The target is a DUF1380 domain-containing protein from Enterobacteriaceae, possibly just one domain of it. The site is a patch of helices and adjoining loops.

Target sequence: MYGTCEELCEKLARMFTPDEPLALLLWTEGGTEAACNGLKPTDEEIHAVMVAIGRIPMDEYRLYGVTLDTARGLLQQHREEATRKVNVPGTVLARLLTRLDRDLTAQESEAWDAGHTVPDSIRRAREDIVILRQHMAGGVAL

Starting antibody Fv: VH: QVQLQETGGGLVQPGASMKLSCKASGFTFTDYIMYWVRQRPGQGLEWVAWINIELDLTDYNDKVKGRATITRDTSSNTAYLQMSSLTSEDTAVYYCARLGEALDYWGQGTTVTVSS VL: DIVLTQTPLTLPVSPGQRATISCRASQSGPLGLKDYVQWYQQKPGQPPKLLVYWNSNLASGVPARFSGSGSGTDFTLTIHPVEPEDFATYFCQQSFGDRLTFGGGTKLEIK

In silico complex, binder last:
């Protein structure tokens, strides 16, 4: 399981009776970061590792546990996936980026009409579109 | 510059104890895991113990478990390896090394010779 | 424990040739984690020096004539072309679980 303390407490209360004894092992942001000492993880990377720890199937957990090396391996896999390149048809990518750009414009217009600031998620998505369009213009495969 | 310096080797008698030191400089000591790795004469490399400096968490090779203790002093940027009940099997060059993606920086080593 | 078997134990080559050193693990790591191998060079009287980490990444300052590859339980270090300063002993190393294991070493010798 992964979540905030409040979310996890609520889930446990729904899953178990109050008198049921449990053994609980916790991975925190600080503990996850320190397990990855020497690798200099970002806050996003620490979060991704914690999410992955919370998704470990119970049969894998029983066989191998979750050790410092587990956290380090999950960080490395996350970094490899984040930098893995794929070849995509440029026309397909162009169509998808056009549709996404239209949707982001609609969301920005809704925020403006409501008197709200544009969410950070939209700004980040626009940055990603810029990066991908630069790669398409330079002829570099993703 | 990242530097690691081992001290404390020498000739010891069987059954005695030793304490090795690894002085670190040129990096934030608490951000790393430190290893002790030994090399017996004419043989390969064998990990002995490691310590996560920040967490003060440790582990040991089964060959030394129960008679080895790895510690650190963050005020002096020094890791230590103590071993007791030494035998001729413990005669080796002892290296300390820093764990980044791998053991990326090593000291020059200190030689421990166990002989009667 | 995972045992790393290096072959050959001694590899005689002439400068300018290709050297290929093999490392085989006795088993794979647990499900959900990829196996990673590191390569170190050691010259007499010196500590080991990191060459390759995580199968194929060159450590800082390592010349491009070194390359690592492999997957599953089979890993290789390739040196092409071999230079006079490359005659040394080479160790593979695998981190898996809570311990590091090293191969027995391969001595690269001048032919």

Numbering runs sequentially along each chain. Binder residues are marked VH or VL, and unmarked residues belong to the target. Initially, VH lies against Ala34, Asn37 to Leu39, Leu68 and Arg72, while VL reaches from Glu60 to Glu80. All structures and outcomes here are computed, and none has been confirmed by experiment. Each trial is compared with the template, the best design so far.

## Trial 1: VL 97

VL Gly97, in CDR-L3, grazes the target's Asp69. If you tried Gly97Asp, what would you anticipate for binding?

A predicted decline, so the starting design remains the template. No reliable pose emerges, but a new carboxylate near Asp69 could plausibly repel it.

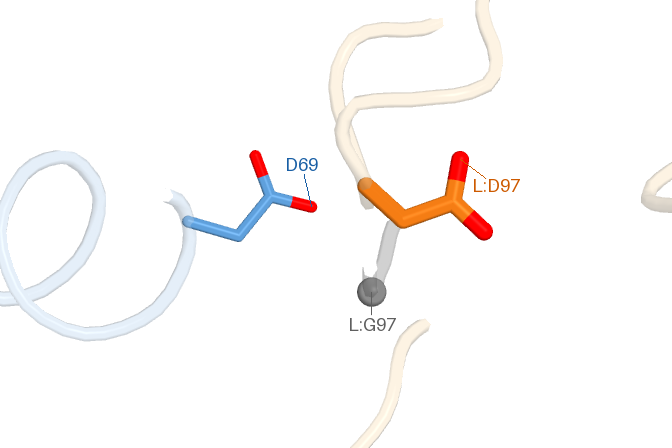
VL Gly97Asp beside Asp69, with the old side chain gray, the new one orange and target residues blue. Throughout, dashed lines are the polar contacts of just the one model drawn; the text goes by what most predictions agree on, which may be fewer bonds.

## Trial 2: VH 102

VH Ala102, in CDR-H3, has no lasting target contact. Would Ala102Gly beat the template?

Most likely, yes, and it is carried forward. Glycine makes no steady contact either. Elsewhere, VL Asp98 gains a hydrogen bond to the Asp69 backbone, while VH Thr30 and Glu54 each lose a contact. Added loop flexibility may help the binder settle.

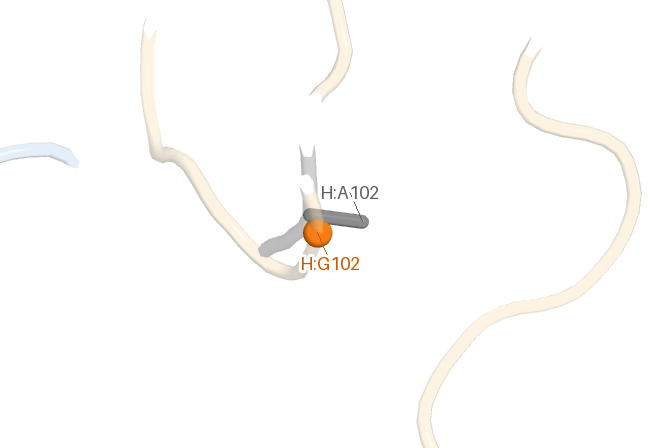
VH Ala102Gly, with no target residue close enough to draw.

## Trial 3: VH 31, 32, 99 and VL 31

VH Asp31 bonds backbone to backbone with Gly38, VH Tyr32 rests on Gly38, VH Leu99 on Arg72, and VL Leu31 on Glu60. Is VH Asp31Glu/Tyr32Leu/Leu99Val with VL Leu31Phe a weaker or stronger partner?

Much weaker, the prediction says. The variant finds no dependable pose. Four contact residues change shape at once, so none can be singled out.

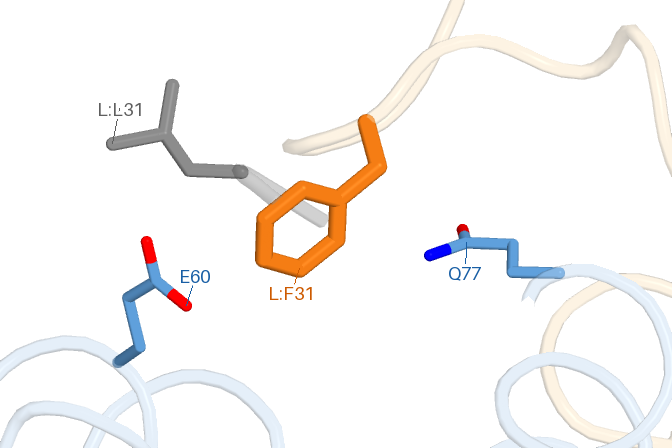
VL Leu31Phe near Glu60 and Gln77, laid onto the template's pose.

## Trial 4: VL 97

VL Gly97 only brushes Thr67 and Asp69. Would you expect Gly97Leu to help engage the target?

Yes, it is predicted to help, and it joins the template. Leucine packs against Tyr64, and its backbone hydrogen-bonds to Asp69. VL Leu31 and Asp98 also gain backbone bonds, to Glu60 and Asp69 respectively. A nonpolar side chain probably covers aromatic surface that glycine leaves bare, without aspartate's charge.

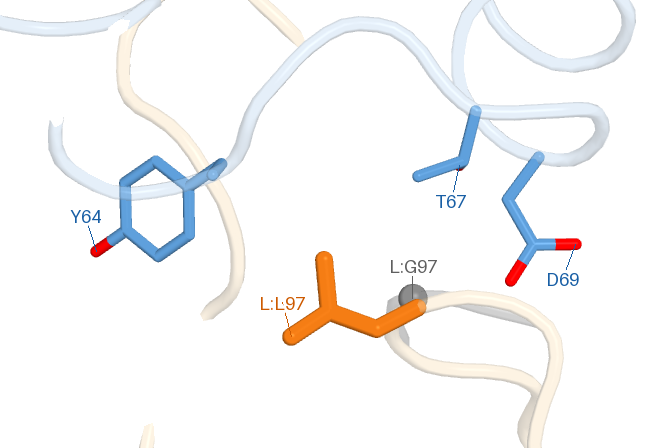
VL Gly97Leu with Tyr64, Thr67 and Asp69.

## Trial 5: VH 101

VH Glu101, in CDR-H3, lies against Leu39. Would Glu101Trp be worth keeping?

No, predicted binding falls sharply, and the pose becomes uncertain. Tryptophan could suit a leucine neighbor chemically, but its rigid double ring may be too large here.

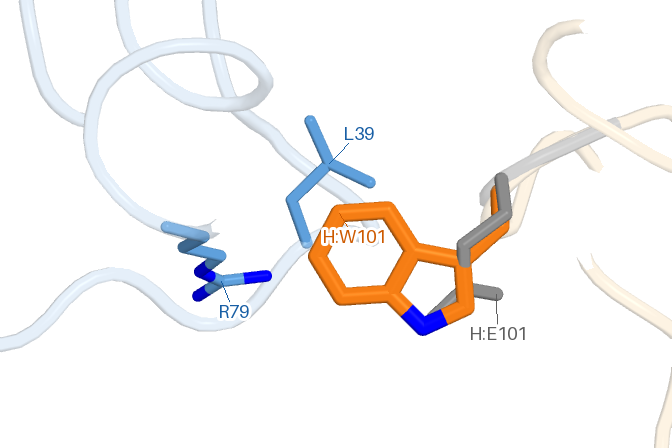
VH Glu101Trp near Leu39 and Arg79, laid onto the template's pose.

## Trial 6: VL 97

VL Leu97 touches Tyr64 and bonds through its backbone to Asp69. What would you anticipate from Leu97His?

A decline in computed binding, so leucine stays. Histidine merely skims Asp69 and misses Tyr64. Despite new contacts elsewhere, hydrogen bonds from VL Leu31, Lys34 and Ser95 disappear. The polar ring seems a poorer match for this surface than an aliphatic chain.

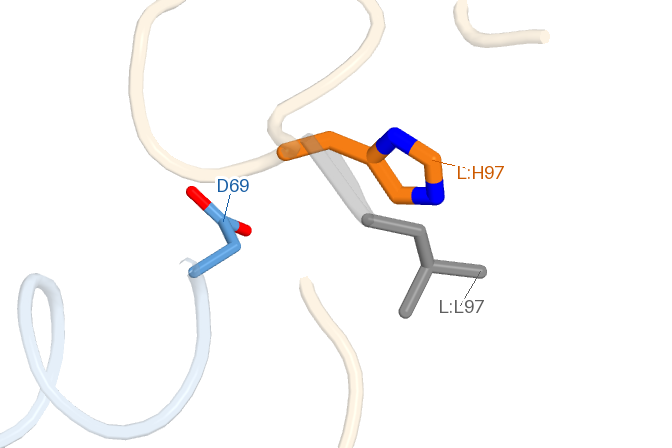
VL Leu97His beside Asp69, with the template laid onto the new pose.

## Trial 7: VH 32, 55 and VL 36, 98

VH Tyr32 contacts Gly38, and VH Leu55 contacts Ala34. VL Tyr36 lies along Gln76 and Glu80, hydrogen-bonding to the latter, while VL Asp98 bonds to the backbone of Leu68 and Asp69. Would VH Tyr32Gln/Leu55Tyr with VL Tyr36Ser/Asp98Tyr beat the template?

Probably not; it is predicted to fall far short, with no convincing pose. Lost aromatic packing and lost hydrogen bonds could both contribute.

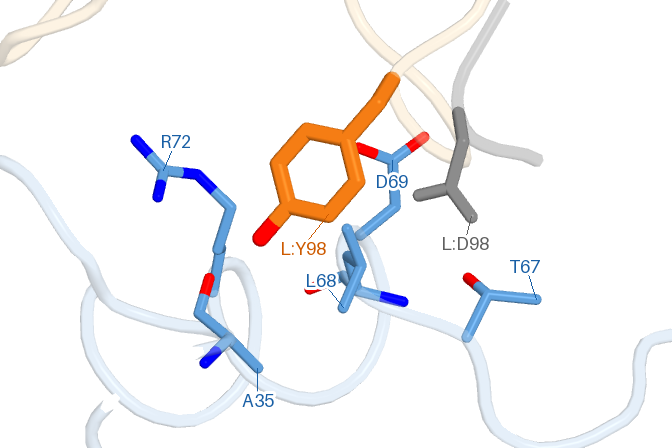
VL Asp98Tyr near Thr67, Leu68, Asp69 and Arg72, laid onto the template's pose.

## Trial 8: VH 101

VH Glu101 still rests on Leu39. Is the Glu101Val variant a weaker or stronger partner?

Stronger, it appears from the model, and it becomes the template. Valine makes only glancing contact with Leu39, so extra packing does not explain the gain. Removing a charge beside a nonpolar residue, without adding bulk, may be what helps.

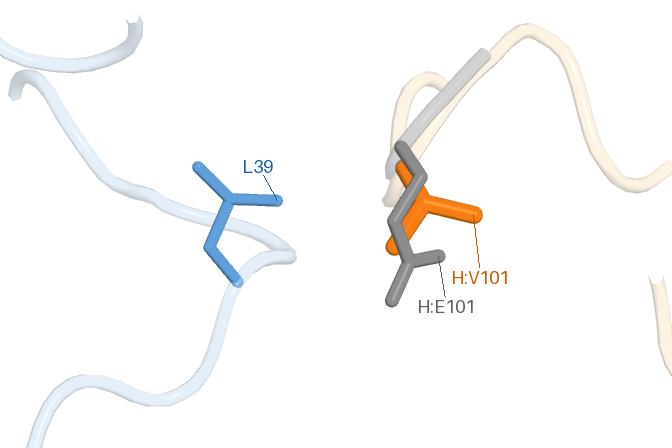
VH Glu101Val beside Leu39.

## Trial 9: VL 54

VL Trp54, in CDR-L2, covers Leu39 and Gln76. Would you expect Trp54Ser to help engagement?

No, it is predicted to hinder it severely. No trustworthy pose remains. Serine cannot span both residues, and this template apparently has nothing to compensate.

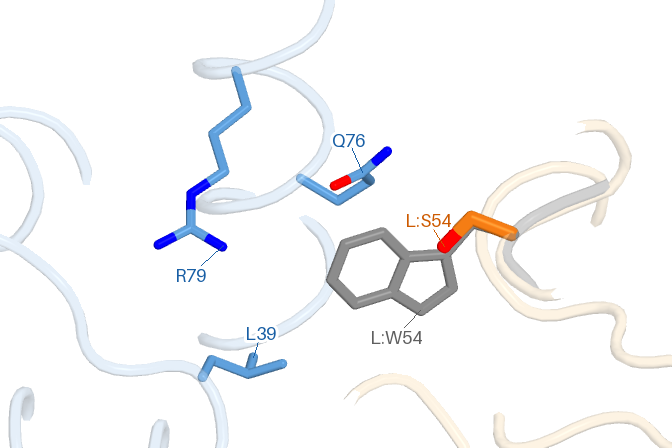
VL Trp54Ser near Leu39, Gln76 and Arg79, laid onto the template's pose.

## Trial 10: VH 30, 54, 101 and VL 36

VH Thr30 grazes Asn37, VH Glu54 hydrogen-bonds to it, and VH Val101 brushes Leu39. VL Tyr36 holds Gln76 and Glu80. Would VH Thr30His/Glu54His/Val101Met with VL Tyr36Gln be worth keeping?

No, modelled binding drops steeply and the pose is unresolved. Both rejected combinations that replace VL Tyr36 cast suspicion on losing its ring, but neither isolates it.

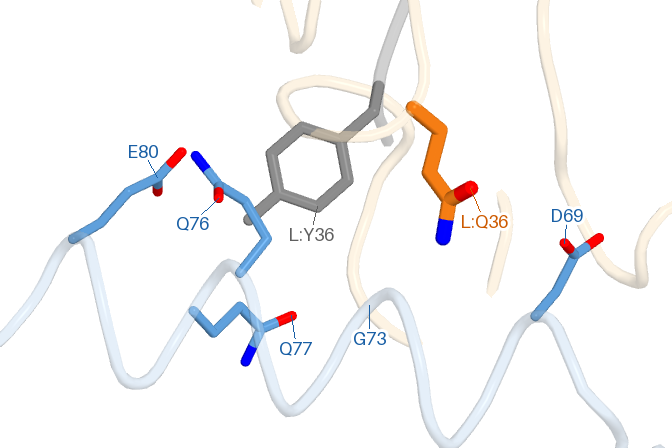
VL Tyr36Gln near Gln76, Gln77 and Glu80, laid onto the template's pose.

## Trial 11: VH 101

VH Val101 sits at the edge of Leu39. If you tried Val101Asp, what would you anticipate?

A large predicted decline, without a credible pose. Aspartate is about valine's size, which points to its charge. The original glutamate may be better tolerated because its longer chain can touch Leu39 while holding the carboxylate away.

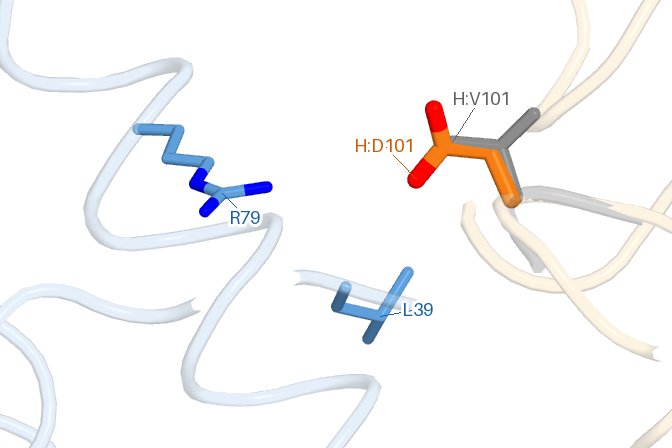
VH Val101Asp near Leu39 and Arg79, laid onto the template's pose.

## Trial 12: VL 98

VL Asp98 nestles against Thr67, Leu68 and Asp69 and hydrogen-bonds with all three, although its charge lies near Asp69's. Would Asp98Tyr alone beat the template?

Very unlikely; computed binding is far poorer, and no pose stands out. A short carboxylate suits backbone amides, and those bonds probably outweigh the repulsion. Tyrosine is presumably too bulky to reproduce them.

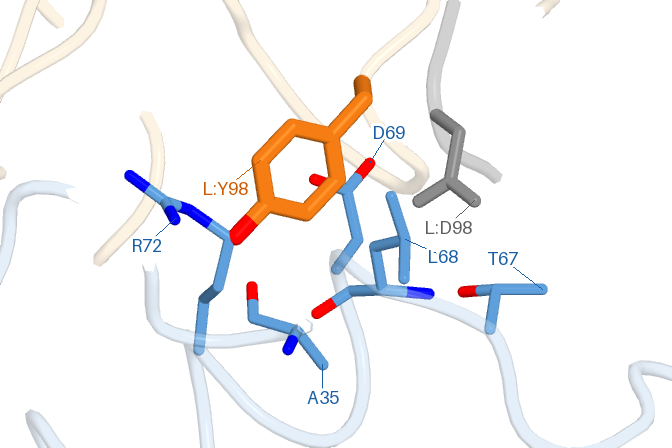
VL Asp98Tyr near Thr67, Leu68, Asp69 and Arg72, laid onto the template's pose.

## Trial 13: VH 99 and VL 35, 54, 100

VH Leu99 leans on Arg72, and VL Trp54 on Leu39 and Gln76. VL Asp35 and Leu100 have no steady target contact. Is VH Leu99Arg with VL Asp35Gln/Trp54Ser/Leu100Met a weaker or stronger partner?

Stronger, by prediction, and all four enter the template. VH Arg99 forms a salt bridge with Asp69 and still packs against Arg72 despite their like charges. VL Ser54 touches only Gln76, while VH Val101 now packs against Leu39. VL Gln35 and Met100 make no lasting contact. The salt bridge and repacking may offset the loss of tryptophan, so damaging alone, but no single substitution can be credited.

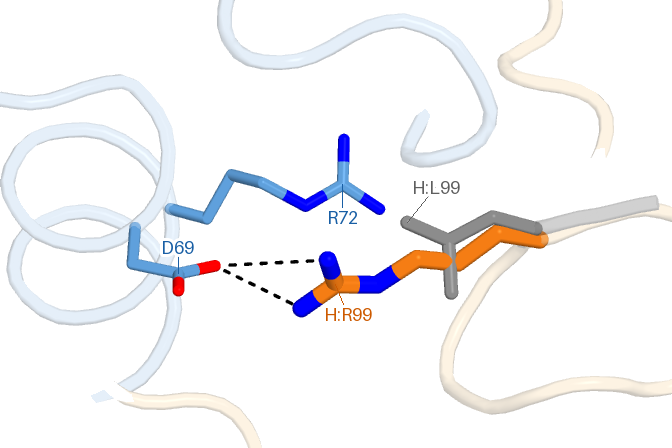
VH Leu99Arg with Asp69 and Arg72.

## Trial 14: VL 33

VL Leu33, in CDR-L1, packs against Thr70 and Leu74. Would you expect Leu33Asn to help?

No, it should hinder engagement, according to the model. Asparagine holds no steady contact, VL Lys34 loses its backbone bond to Gln77, and VL Ser54 leaves Gln76. This nonpolar helix surface seems to need a hydrophobic partner.

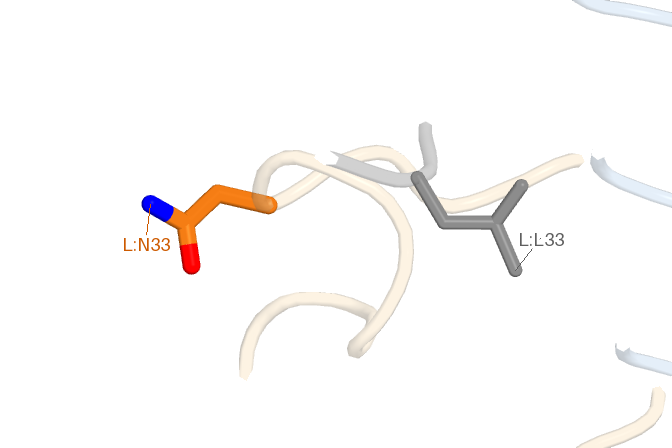
VL Leu33Asn, with the template laid onto the new pose and no target residue close enough to draw.

## Trial 15: VH 54, 99 and VL 54, 97

VH Glu54 bonds to Asn37 near the like-charged Glu33, and VH Arg99 pairs with Asp69. VL Ser54 touches Gln76, and VL Leu97 touches Tyr64 and Thr67. Would VH Glu54Gly/Arg99Leu with VL Ser54Trp/Leu97Asn be worth keeping?

No, predicted binding declines greatly. VL Trp54 regains Leu39, and VL Asn97 makes a backbone bond to Asp69. However, the salt bridge, the VH 54 bond to Asn37, the VL 97 packing and VL Asp98's hold on Thr67 all vanish. These losses probably add up.

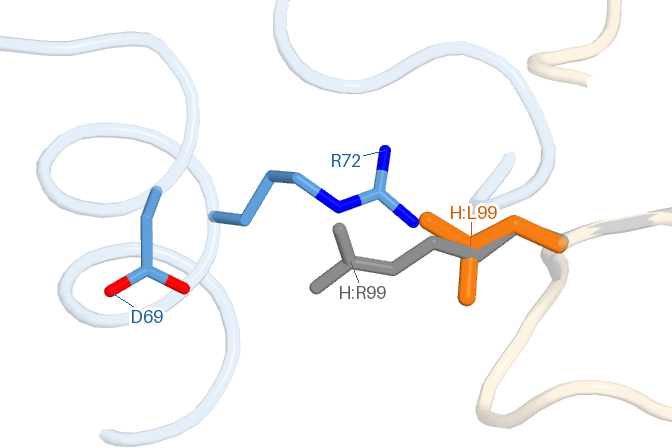
VH Arg99Leu with Asp69 and Arg72.

## Trial 16: VH 53

VH Ile53, in CDR-H2, makes no consistent target contact. What would you anticipate from Ile53Ser?

Essentially no predicted change, so the template stands. Serine also stays clear of the target. VH Thr30 and Glu54 gain contacts while VH Asn52 and Leu57 lose some, perhaps an even exchange.

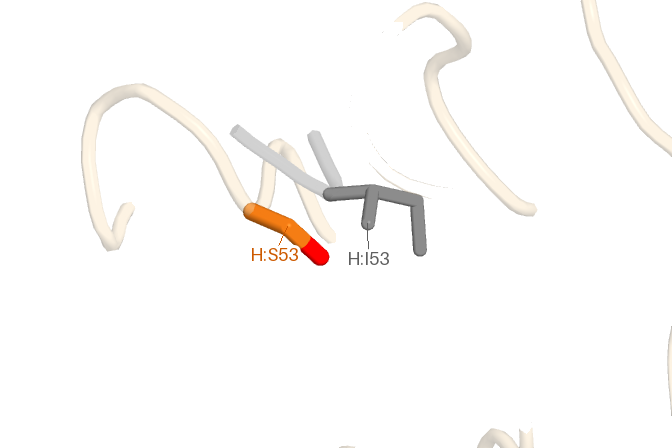
VH Ile53Ser, with no target residue close enough to draw.

## The resulting design

The best design comes from trial 13 and carries VH Leu99Arg/Glu101Val/Ala102Gly and VL Asp35Gln/Trp54Ser/Gly97Leu/Leu100Met. Its predicted binding is far better than the starting design's, though the modelled interface is only moderately confident.

Final sequence: VH: QVQLQETGGGLVQPGASMKLSCKASGFTFTDYIMYWVRQRPGQGLEWVAWINIELDLTDYNDKVKGRATITRDTSSNTAYLQMSSLTSEDTAVYYCARRGVGLDYWGQGTTVTVSS VL: DIVLTQTPLTLPVSPGQRATISCRASQSGPLGLKQYVQWYQQKPGQPPKLLVYSNSNLASGVPARFSGSGSGTDFTLTIHPVEPEDFATYFCQQSFLDRMTFGGGTKLEIK

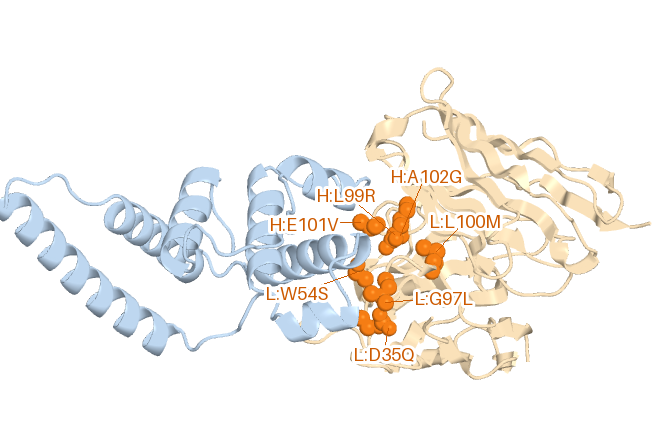
The final complex, with the target pale blue, the binder pale orange and changed side chains as orange spheres.

## What does this target want from a binder?

The predictions favor a hydrogen-bonding aspartate at VL 98 against Thr67 to Asp69, flanked by hydrophobic residues: VL Leu97 on Tyr64, and VL Leu33 on Thr70 and Leu74. Beside Leu39, they favor a compact, uncharged residue at VH 101, with glycine following it.

VH Arg99 complements Asp69, though its benefit is seen only in combination. The best model also retains VH Asn52 and Glu54 bonding to Asn37, VH Tyr32 on Gly38, and VL Lys34 and Tyr36 on Glu80, none tested alone.

The predictions disfavor aspartate or histidine at VL 97, asparagine at VL 33, tyrosine at VL 98, and tryptophan or aspartate at VH 101. Shrinking VL Trp54 to serine is costly alone and is tolerated here only alongside other substitutions.